# A Minibinder Against Dodecin: Substitutions Across a Strand, Helix and Loop Interface

## The starting design and how it sits

The target was dodecin, a small flavin-binding protein.

Target sequence: MTAVKIIKVLGTSTESWEDAAHEAVSEASKTVDNISGVEIRDHTAKVEDGSITEYKATVEVAFPVRDGS

The binder was a minibinder of 88 residues.

Starting binder sequence: SLHTPEEKMRAMLSALGLPPASLRQLAKHALEYIRAGRGSTVRFEKDGKVKTVVIYPDGTMIIRDENGNELLRVRASPEEIEEIIAML

This is the structural model for those sequences.
Amino acid sequence: MTAVKIIKVLGTSTESWEDAAHEAVSEASKTVDNISGVEIRDHTAKVEDGSITEYKATVEVAFPVRDGS
Amino acid sequence: SLHTPEEKMRAMLSALGLPPASLRQLAKHALEYIRAGRGSTVRFEKDGKVKTVVIYPDGTMIIRDENGNELLRVRASPEEIEEIIAML
């Protein structure tokens, strides 16, 4: 039985929520190995001057961990 | 009452106060989730105030202002959402 750790990562994009989520996962992969699951928990858009200027996606990233040595 | 994809599209543009390109992104997102049988909530933040779009798996979409007041309720099939995307 393997314990799973979950972290929340916020990604942003000028293009889409899909790109924002991709950025979040890409950032998470810099600090964790063996990502086993991704769940997008939040979709937000910032609106300025009548248009969307930023898409934000908050993802929960799951990865297996072992007991520390 | 809203019957056609165009009527639904215009109502959503008005309720959200968004340009067509921005609604297109919301529509693409909604189509993805509805096809997957999943719900979603999307928040639009403007000047510190938030409008929410609650998307149900059956294609019902409810737009609320920052106080929770319902601004619009619309139901669209995946085919209708595809037509809306094509208009935008």

The structures and the changes in binding described here were all computed by structure prediction; nothing was measured in the lab.

In the starting model, the binder met the target through a loop, helix 2 and strand 1. Strand 1 ran alongside a target strand: the backbones of binder R43 and E45 hydrogen-bonded with those of target H43, A45 and V47. Binder F44, between them, sat against target W17, A45, V47 and I52, and binder V42 touched target W17 and H43. Binder R43 also formed a salt bridge with target D42, and K46 lay against target V47.

On helix 2, binder S22 met target I52, Q25 met target Y55, and H29 met target W17 and H43. Y33 packed against target H43 and hydrogen-bonded to it, while E32 lay close to target E18, which carries the same negative charge. In the loop before the helix, binder L18 covered target V47, and P19 rested on target G50 and S51.

In each round, substitutions were made in the parent, the best design so far.

## Strand 1 and the helix beside it

The first round made the substitution E45Q, in strand 1. Predicted binding was essentially unchanged, and the parent was kept. The backbone hydrogen bonds to target A45 and V47 remained, and Q45 also touched target T44. Losing the negative charge seemed to matter little, probably because this residue's listed contacts came from its backbone.

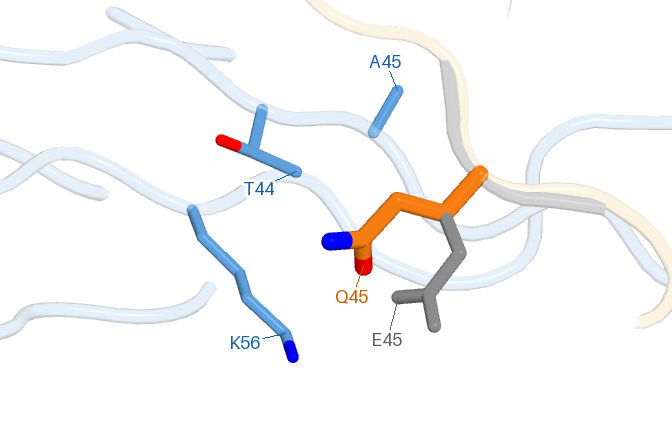
Close-up of E45Q, with the old side chain in gray, the new one in orange and target residues T44, A45 and K56 in blue. Only one of the repeated predictions is pictured each time, with dashes for its possible hydrogen bonds; the discussion ignores those that don't recur across predictions.

The next round combined Y33M, on helix 2, with E45G, in strand 1. The pair was predicted to bind far worse, so the parent stayed. Y33 had packed on and hydrogen-bonded to target H43, and E45 had paired with the target strand. The model no longer placed the binder with confidence, so no replacement contacts can be described. Methionine lacks tyrosine's aromatic ring and hydroxyl, and glycine has no side chain, but the round cannot say which change did the harm.

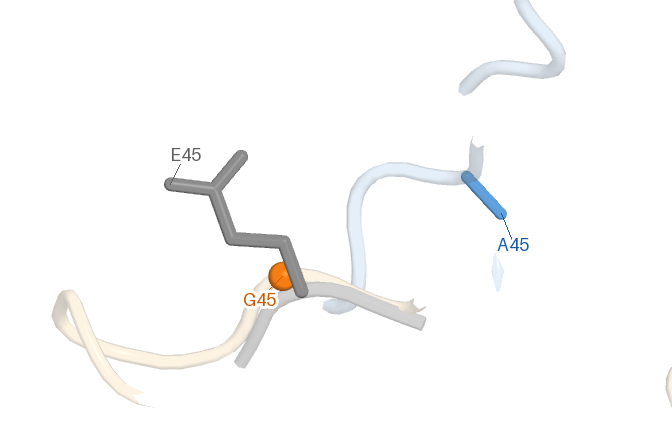
Close-up of E45G, with target residue A45.

## The loop and the face of helix 2

L18I, in the loop, strongly reduced predicted binding and was not carried forward. L18 had covered target V47; with isoleucine, the predicted placement became unreliable. The two side chains are equally greasy and similar in size, so the difference presumably lay in shape, although the contacts cannot confirm it.

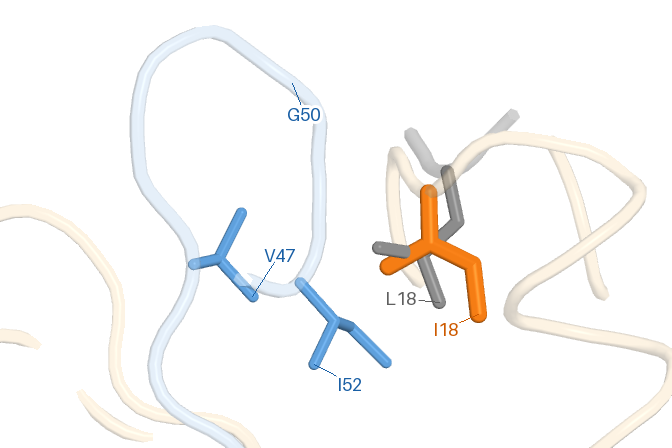
Close-up of L18I, with target residues V47, G50 and I52.

Y33K, tested alone on helix 2, was predicted to bind worse, and the parent was retained. The original tyrosine had stacked its bulk on target H43 and hydrogen-bonded to it, whereas the lysine model gave no dependable contacts. A likely reason is that lysine replaces an aromatic ring with a flexible, charged chain.

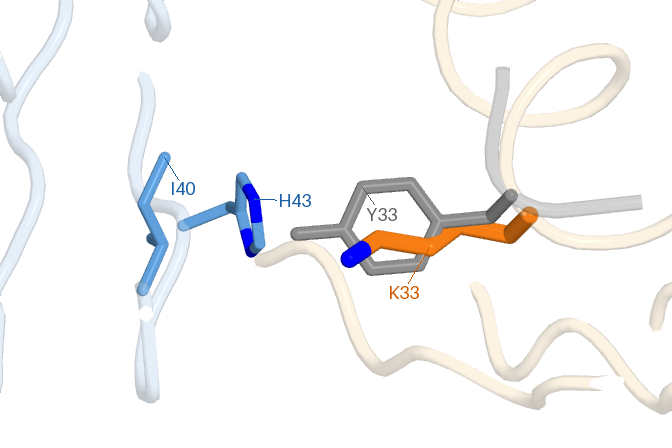
Close-up of Y33K, with target residues I40 and H43.

H29Y, one turn earlier on the same helix, made predicted binding much worse, leaving the parent in place. H29 had touched target W17 and H43, and no trustworthy arrangement was predicted for its replacement. Tyrosine is larger than histidine, and may have been too big for the space between the helix and the target.

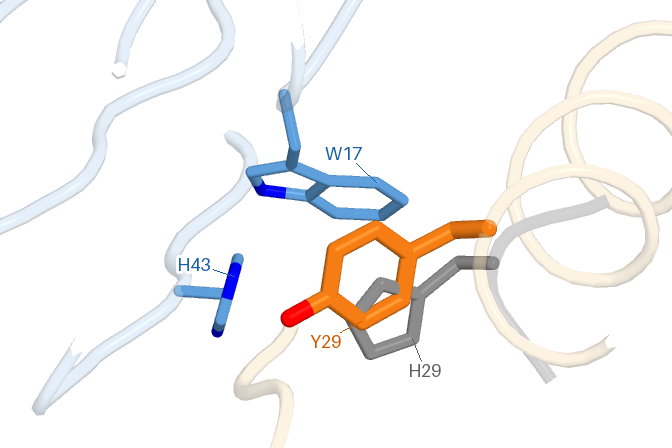
Close-up of H29Y, with target residues W17 and H43.

H29T was then paired with E45K. Predicted binding was about the same, so the parent did not change. T29 kept contact with target H43 but not with target W17, which binder Q25 now touched instead. Binder Y33 lost its hydrogen bond to target H43. K45 preserved the backbone pairing with target A45 and V47 and touched target T44. Threonine is smaller than histidine, so it probably fitted without crowding, though the pairing leaves each substitution's own effect open.

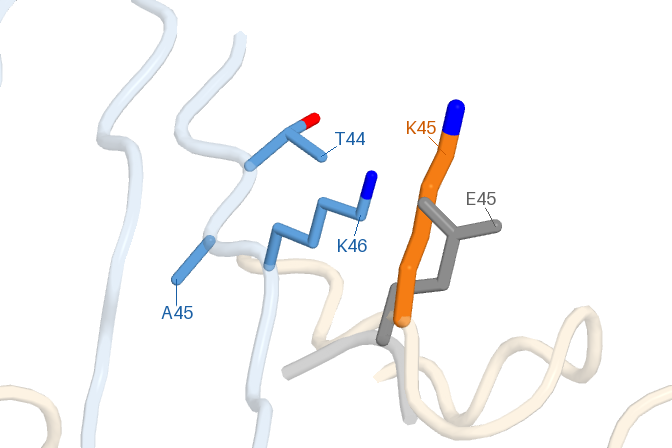
Close-up of E45K, with target residues T44, A45 and K46.

G17T, at the start of the loop, left predicted binding essentially where it was, and the parent was kept. G17 had made only marginal contact with target G50, and T17 made no lasting contact with the target. With so little at stake here, a neutral result is unsurprising.

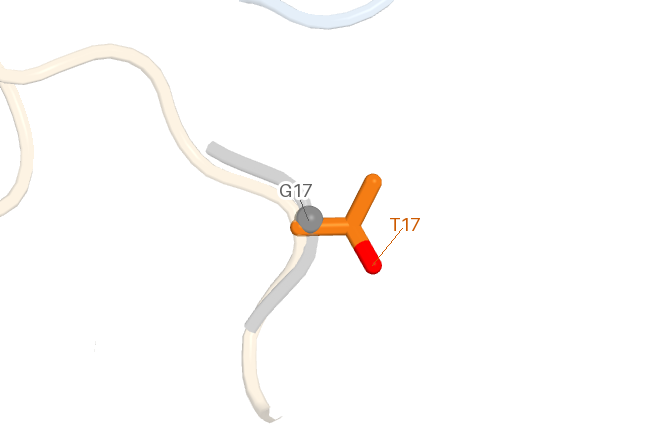
Close-up of G17T, where no target residue is close enough to be drawn.

H29F came together with E45Q. Predicted binding was reduced, and the parent remained. Q45 behaved as it had alone, keeping its backbone pairing and touching target T44. F29 still met target W17 and H43, but binder Y33 lost its packing and its hydrogen bond at target H43. Because E45Q alone had been neutral in this parent, H29F is the likelier cause; its larger ring may have crowded Y33.

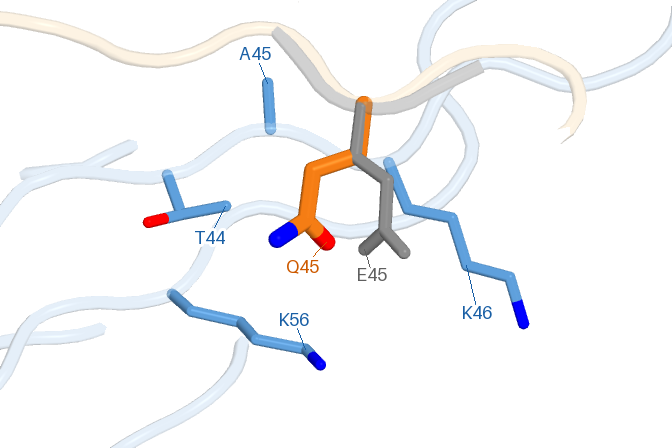
Close-up of E45Q, with target residues T44, A45, K46 and K56.

Q25R on helix 2 and E45A in strand 1 were introduced together and were predicted to bind far worse, so neither was adopted. Q25 had packed on target Y55, and E45 had supplied backbone pairing. With both replaced, the binder's position could not be predicted reliably. Arginine adds length and charge at position 25, while alanine shortens position 45; their effects cannot be separated.

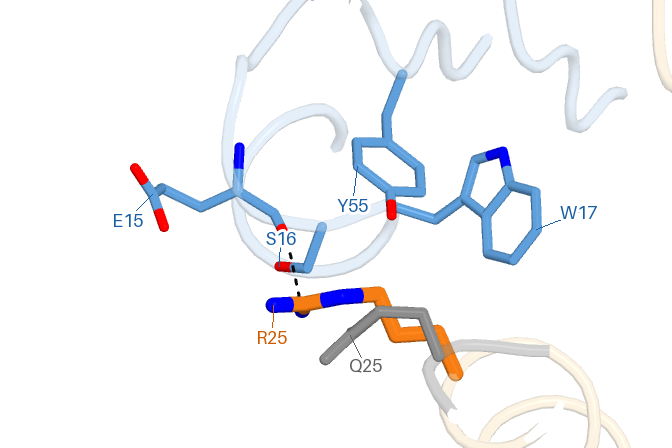
Close-up of Q25R, with target residues E15, S16, W17 and Y55.

## Charge along the helix and strand

E32R, on helix 2, was combined with K46R, in strand 1. Predicted binding improved, and this double variant became the new parent. E32 had faced the like charge of target E18; R32 instead packed on that residue and formed a salt bridge with it. R46 kept the contact with target V47 that K46 had made. Binder P19 no longer touched target G50, though it still met S51. Replacing repulsion with attraction at target E18 is a plausible reason for the gain, but K46R was not tested separately.

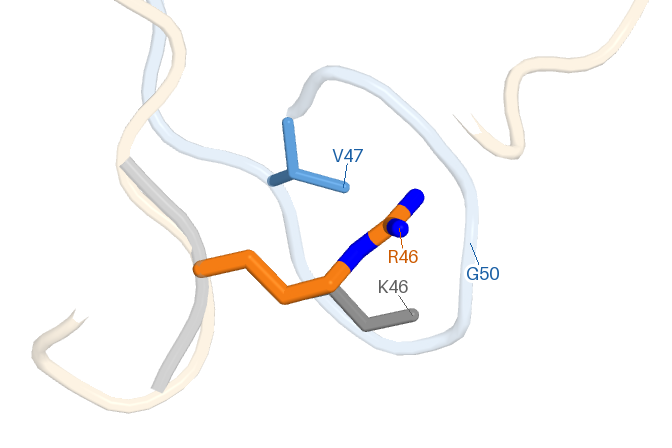
Close-up of K46R, with target residues V47 and G50.

L18E returned to the loop, now in the new parent. It was predicted to bind much worse and was rejected. E18 of the binder still touched target V47, but its surroundings shifted: binder P19 moved from target S51 to G50, Q25 from target Y55 to I52, and F44 lost target V47. Binder R43 gained contact with target T44. A charged side chain is poorly suited to a greasy valine, which may explain the loss.

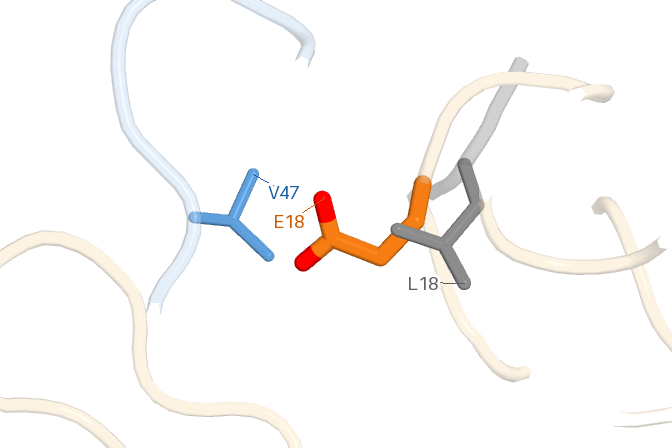
Close-up of L18E, with the old binder laid onto the new pose and target residue V47 shown.

S22T, on helix 2, was joined by R43Q, in strand 1. The pair strongly reduced predicted binding, and the parent held. T22 still packed on target I52. Q43 kept the backbone pairing with target H43 and A45, but not the salt bridge with target D42 or the hydrogen bond to target T44 that R43 had made in this parent. Around them, binder P19 again shifted from target S51 to G50, while Q25 lost target Y55 and F44 lost target V47. The missing positive charge beside D42 is a reasonable suspect, but S22T cannot be cleared.

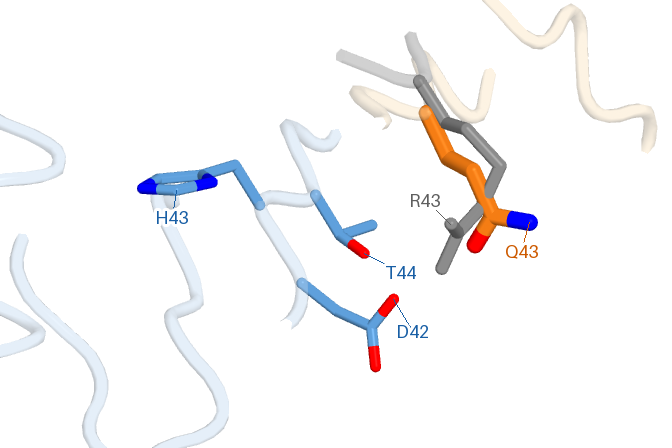
Close-up of R43Q, with target residues D42, H43 and T44.

## The loop by target D49 and G50

P19R was made alone. It was predicted to bind far better, and it became the new parent. P19 had only packed on target S51. The side chain of R19 formed a salt bridge with target D49 and a hydrogen bond to that residue's backbone, while its own backbone hydrogen-bonded with that of target G50, which it also packed against. A positive charge beside an acidic residue probably contributed to the gain.

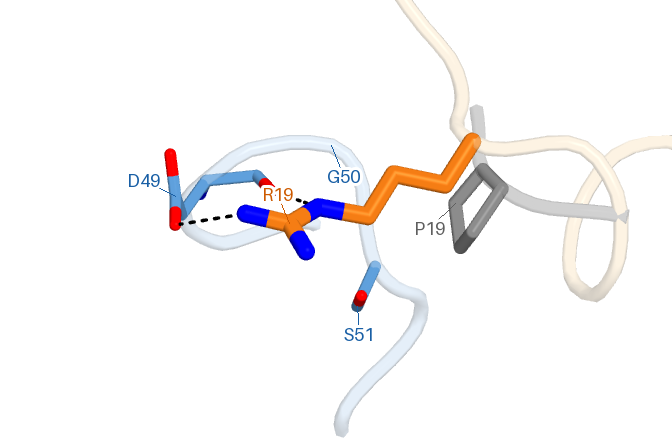
Close-up of P19R, with target residues D49, G50 and S51.

L18Y and S22D were tried together, and predicted binding fell sharply, so the parent stayed. Y18 still covered target V47. D22 packed on target S51 and I52 and kept the hydrogen bond to the backbone of I52 that S22 had made. The neighboring R19, however, lost its hydrogen bonds to the backbones of target D49 and G50 and its packing on G50, touching S51 instead. Tyrosine's greater bulk may have disturbed the loop, but the added charge at position 22 is an equally open explanation.

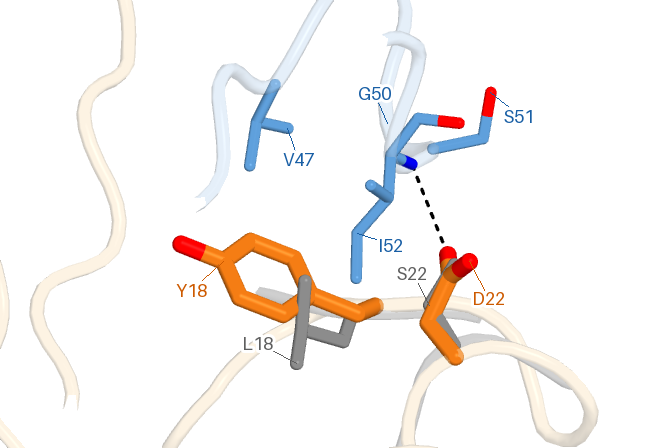
Close-up of S22D and L18Y, with target residues V47, G50, S51 and I52.

## The helix and strand core, and its edges

Q25S, on helix 2, was paired with F44W, in strand 1. The combination was predicted to bind far worse and was dropped. S25 still packed on target Y55 and gained a hydrogen bond to it. W44 kept phenylalanine's contacts with target W17, A45, V47 and I52. Binder E45 even gained a salt bridge with target K56, and R43 touched target T44. The contacts therefore do not explain the result.

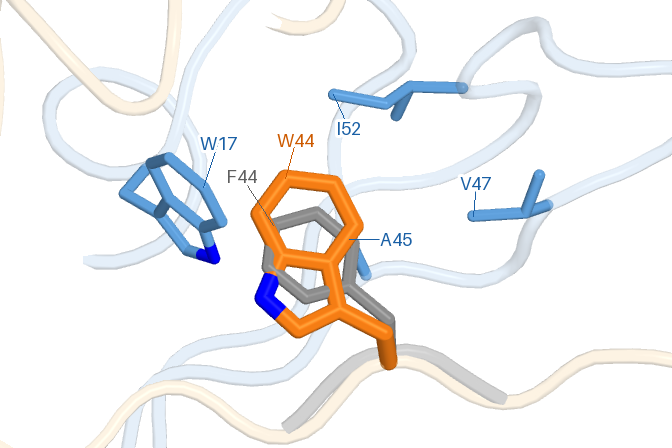
Close-up of F44W, with target residues W17, A45, V47 and I52.

V42P, at the start of strand 1, gave no real change in predicted binding, and the parent was kept. P42 still packed on target W17 but lost target H43. Binder L26 gained contact with W17, while E45 lost target T44. Proline is still nonpolar, which may be enough beside that tryptophan.

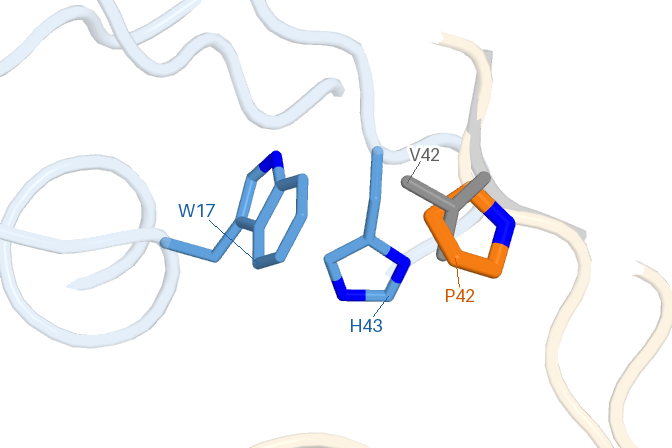
Close-up of V42P, with target residues W17 and H43.

R32M and E45F were combined next, and predicted binding was again about the same; the parent was not replaced. M32 still packed on target E18, without the salt bridge. F45 kept its backbone pairing and its contact with target T44, and binder R43 also touched T44. Methionine at least brings no negative charge near E18, though a compensating effect from E45F is possible.

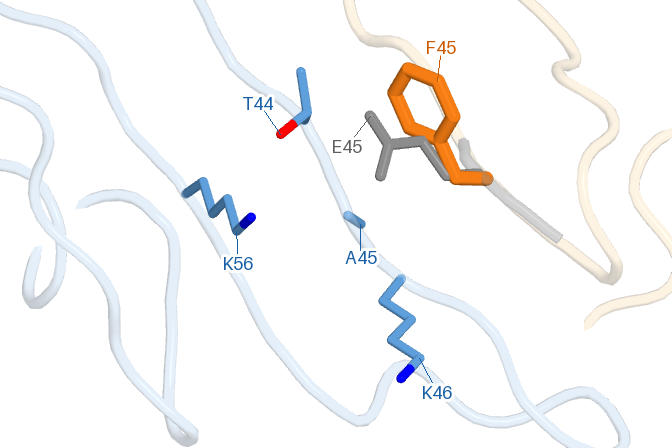
Close-up of E45F, with target residues T44, A45, K46 and K56.

R19K tested the loop position alone. Predicted binding was unchanged, so the parent kept its arginine. K19 lost the salt bridge with target D49 but retained the side-chain hydrogen bond to D49's backbone, the backbone pairing with target G50 and the packing there. Lysine is also long and positively charged, which probably explains why it served about as well.

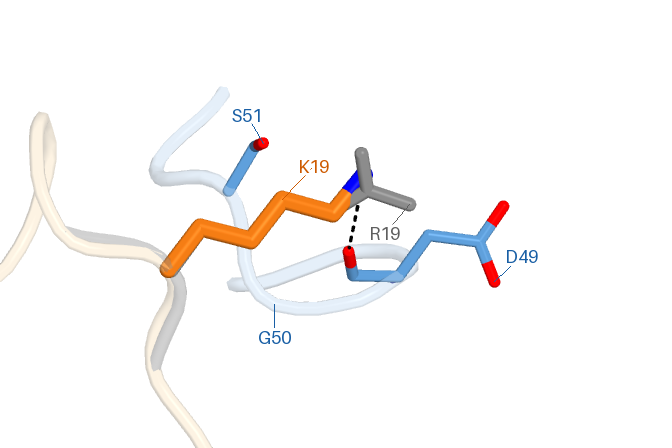
Close-up of R19K, with target residues D49, G50 and S51.

## The final design

The best design carried E32R, K46R and P19R. It was predicted to bind far better than the starting design, with a confidently modelled interface.

Final binder sequence: SLHTPEEKMRAMLSALGLRPASLRQLAKHALRYIRAGRGSTVRFERDGKVKTVVIYPDGTMIIRDENGNELLRVRASPEEIEEIIAML

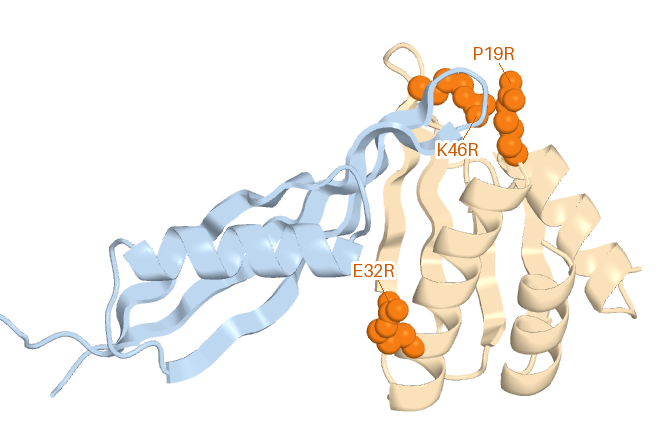
The whole final complex, with the target in pale blue, the binder in pale orange and the side chains that differ from the start as orange spheres.

## What this target wants from a binder

The predictions favor a long, positively charged side chain at binder position 19, where arginine and lysine both reached target D49 and G50. Just before it, position 18 favors leucine over target V47: isoleucine and glutamate each failed alone in the predictions, and tyrosine did so alongside S22D.

On helix 2, the predictions favor avoiding a negative charge at position 32, near target E18. Arginine arrived with an improvement shared with K46R, yet methionine was tolerated beside E45F, so the salt bridge may not be essential. Position 33 favors tyrosine against target H43 over lysine, and probably over methionine. Position 29 suits histidine, perhaps threonine, but not the larger aromatics. Glutamine at 25 and serine at 22 are the safer choices, since changes there fared badly, though always in combination.

In strand 1, backbone pairing with the target strand is the common thread. Position 45 accepted glutamine alone, and lysine and phenylalanine in pairs; glycine and alanine appeared only in failing pairs and remain doubtful. Arginine at 43, near target D42, and phenylalanine at 44, against the target's greasy patch, are best kept, with the same caution about paired changes. Position 42 tolerated proline, and position 17, in the loop, tolerated threonine, so neither seems to demand one particular side chain.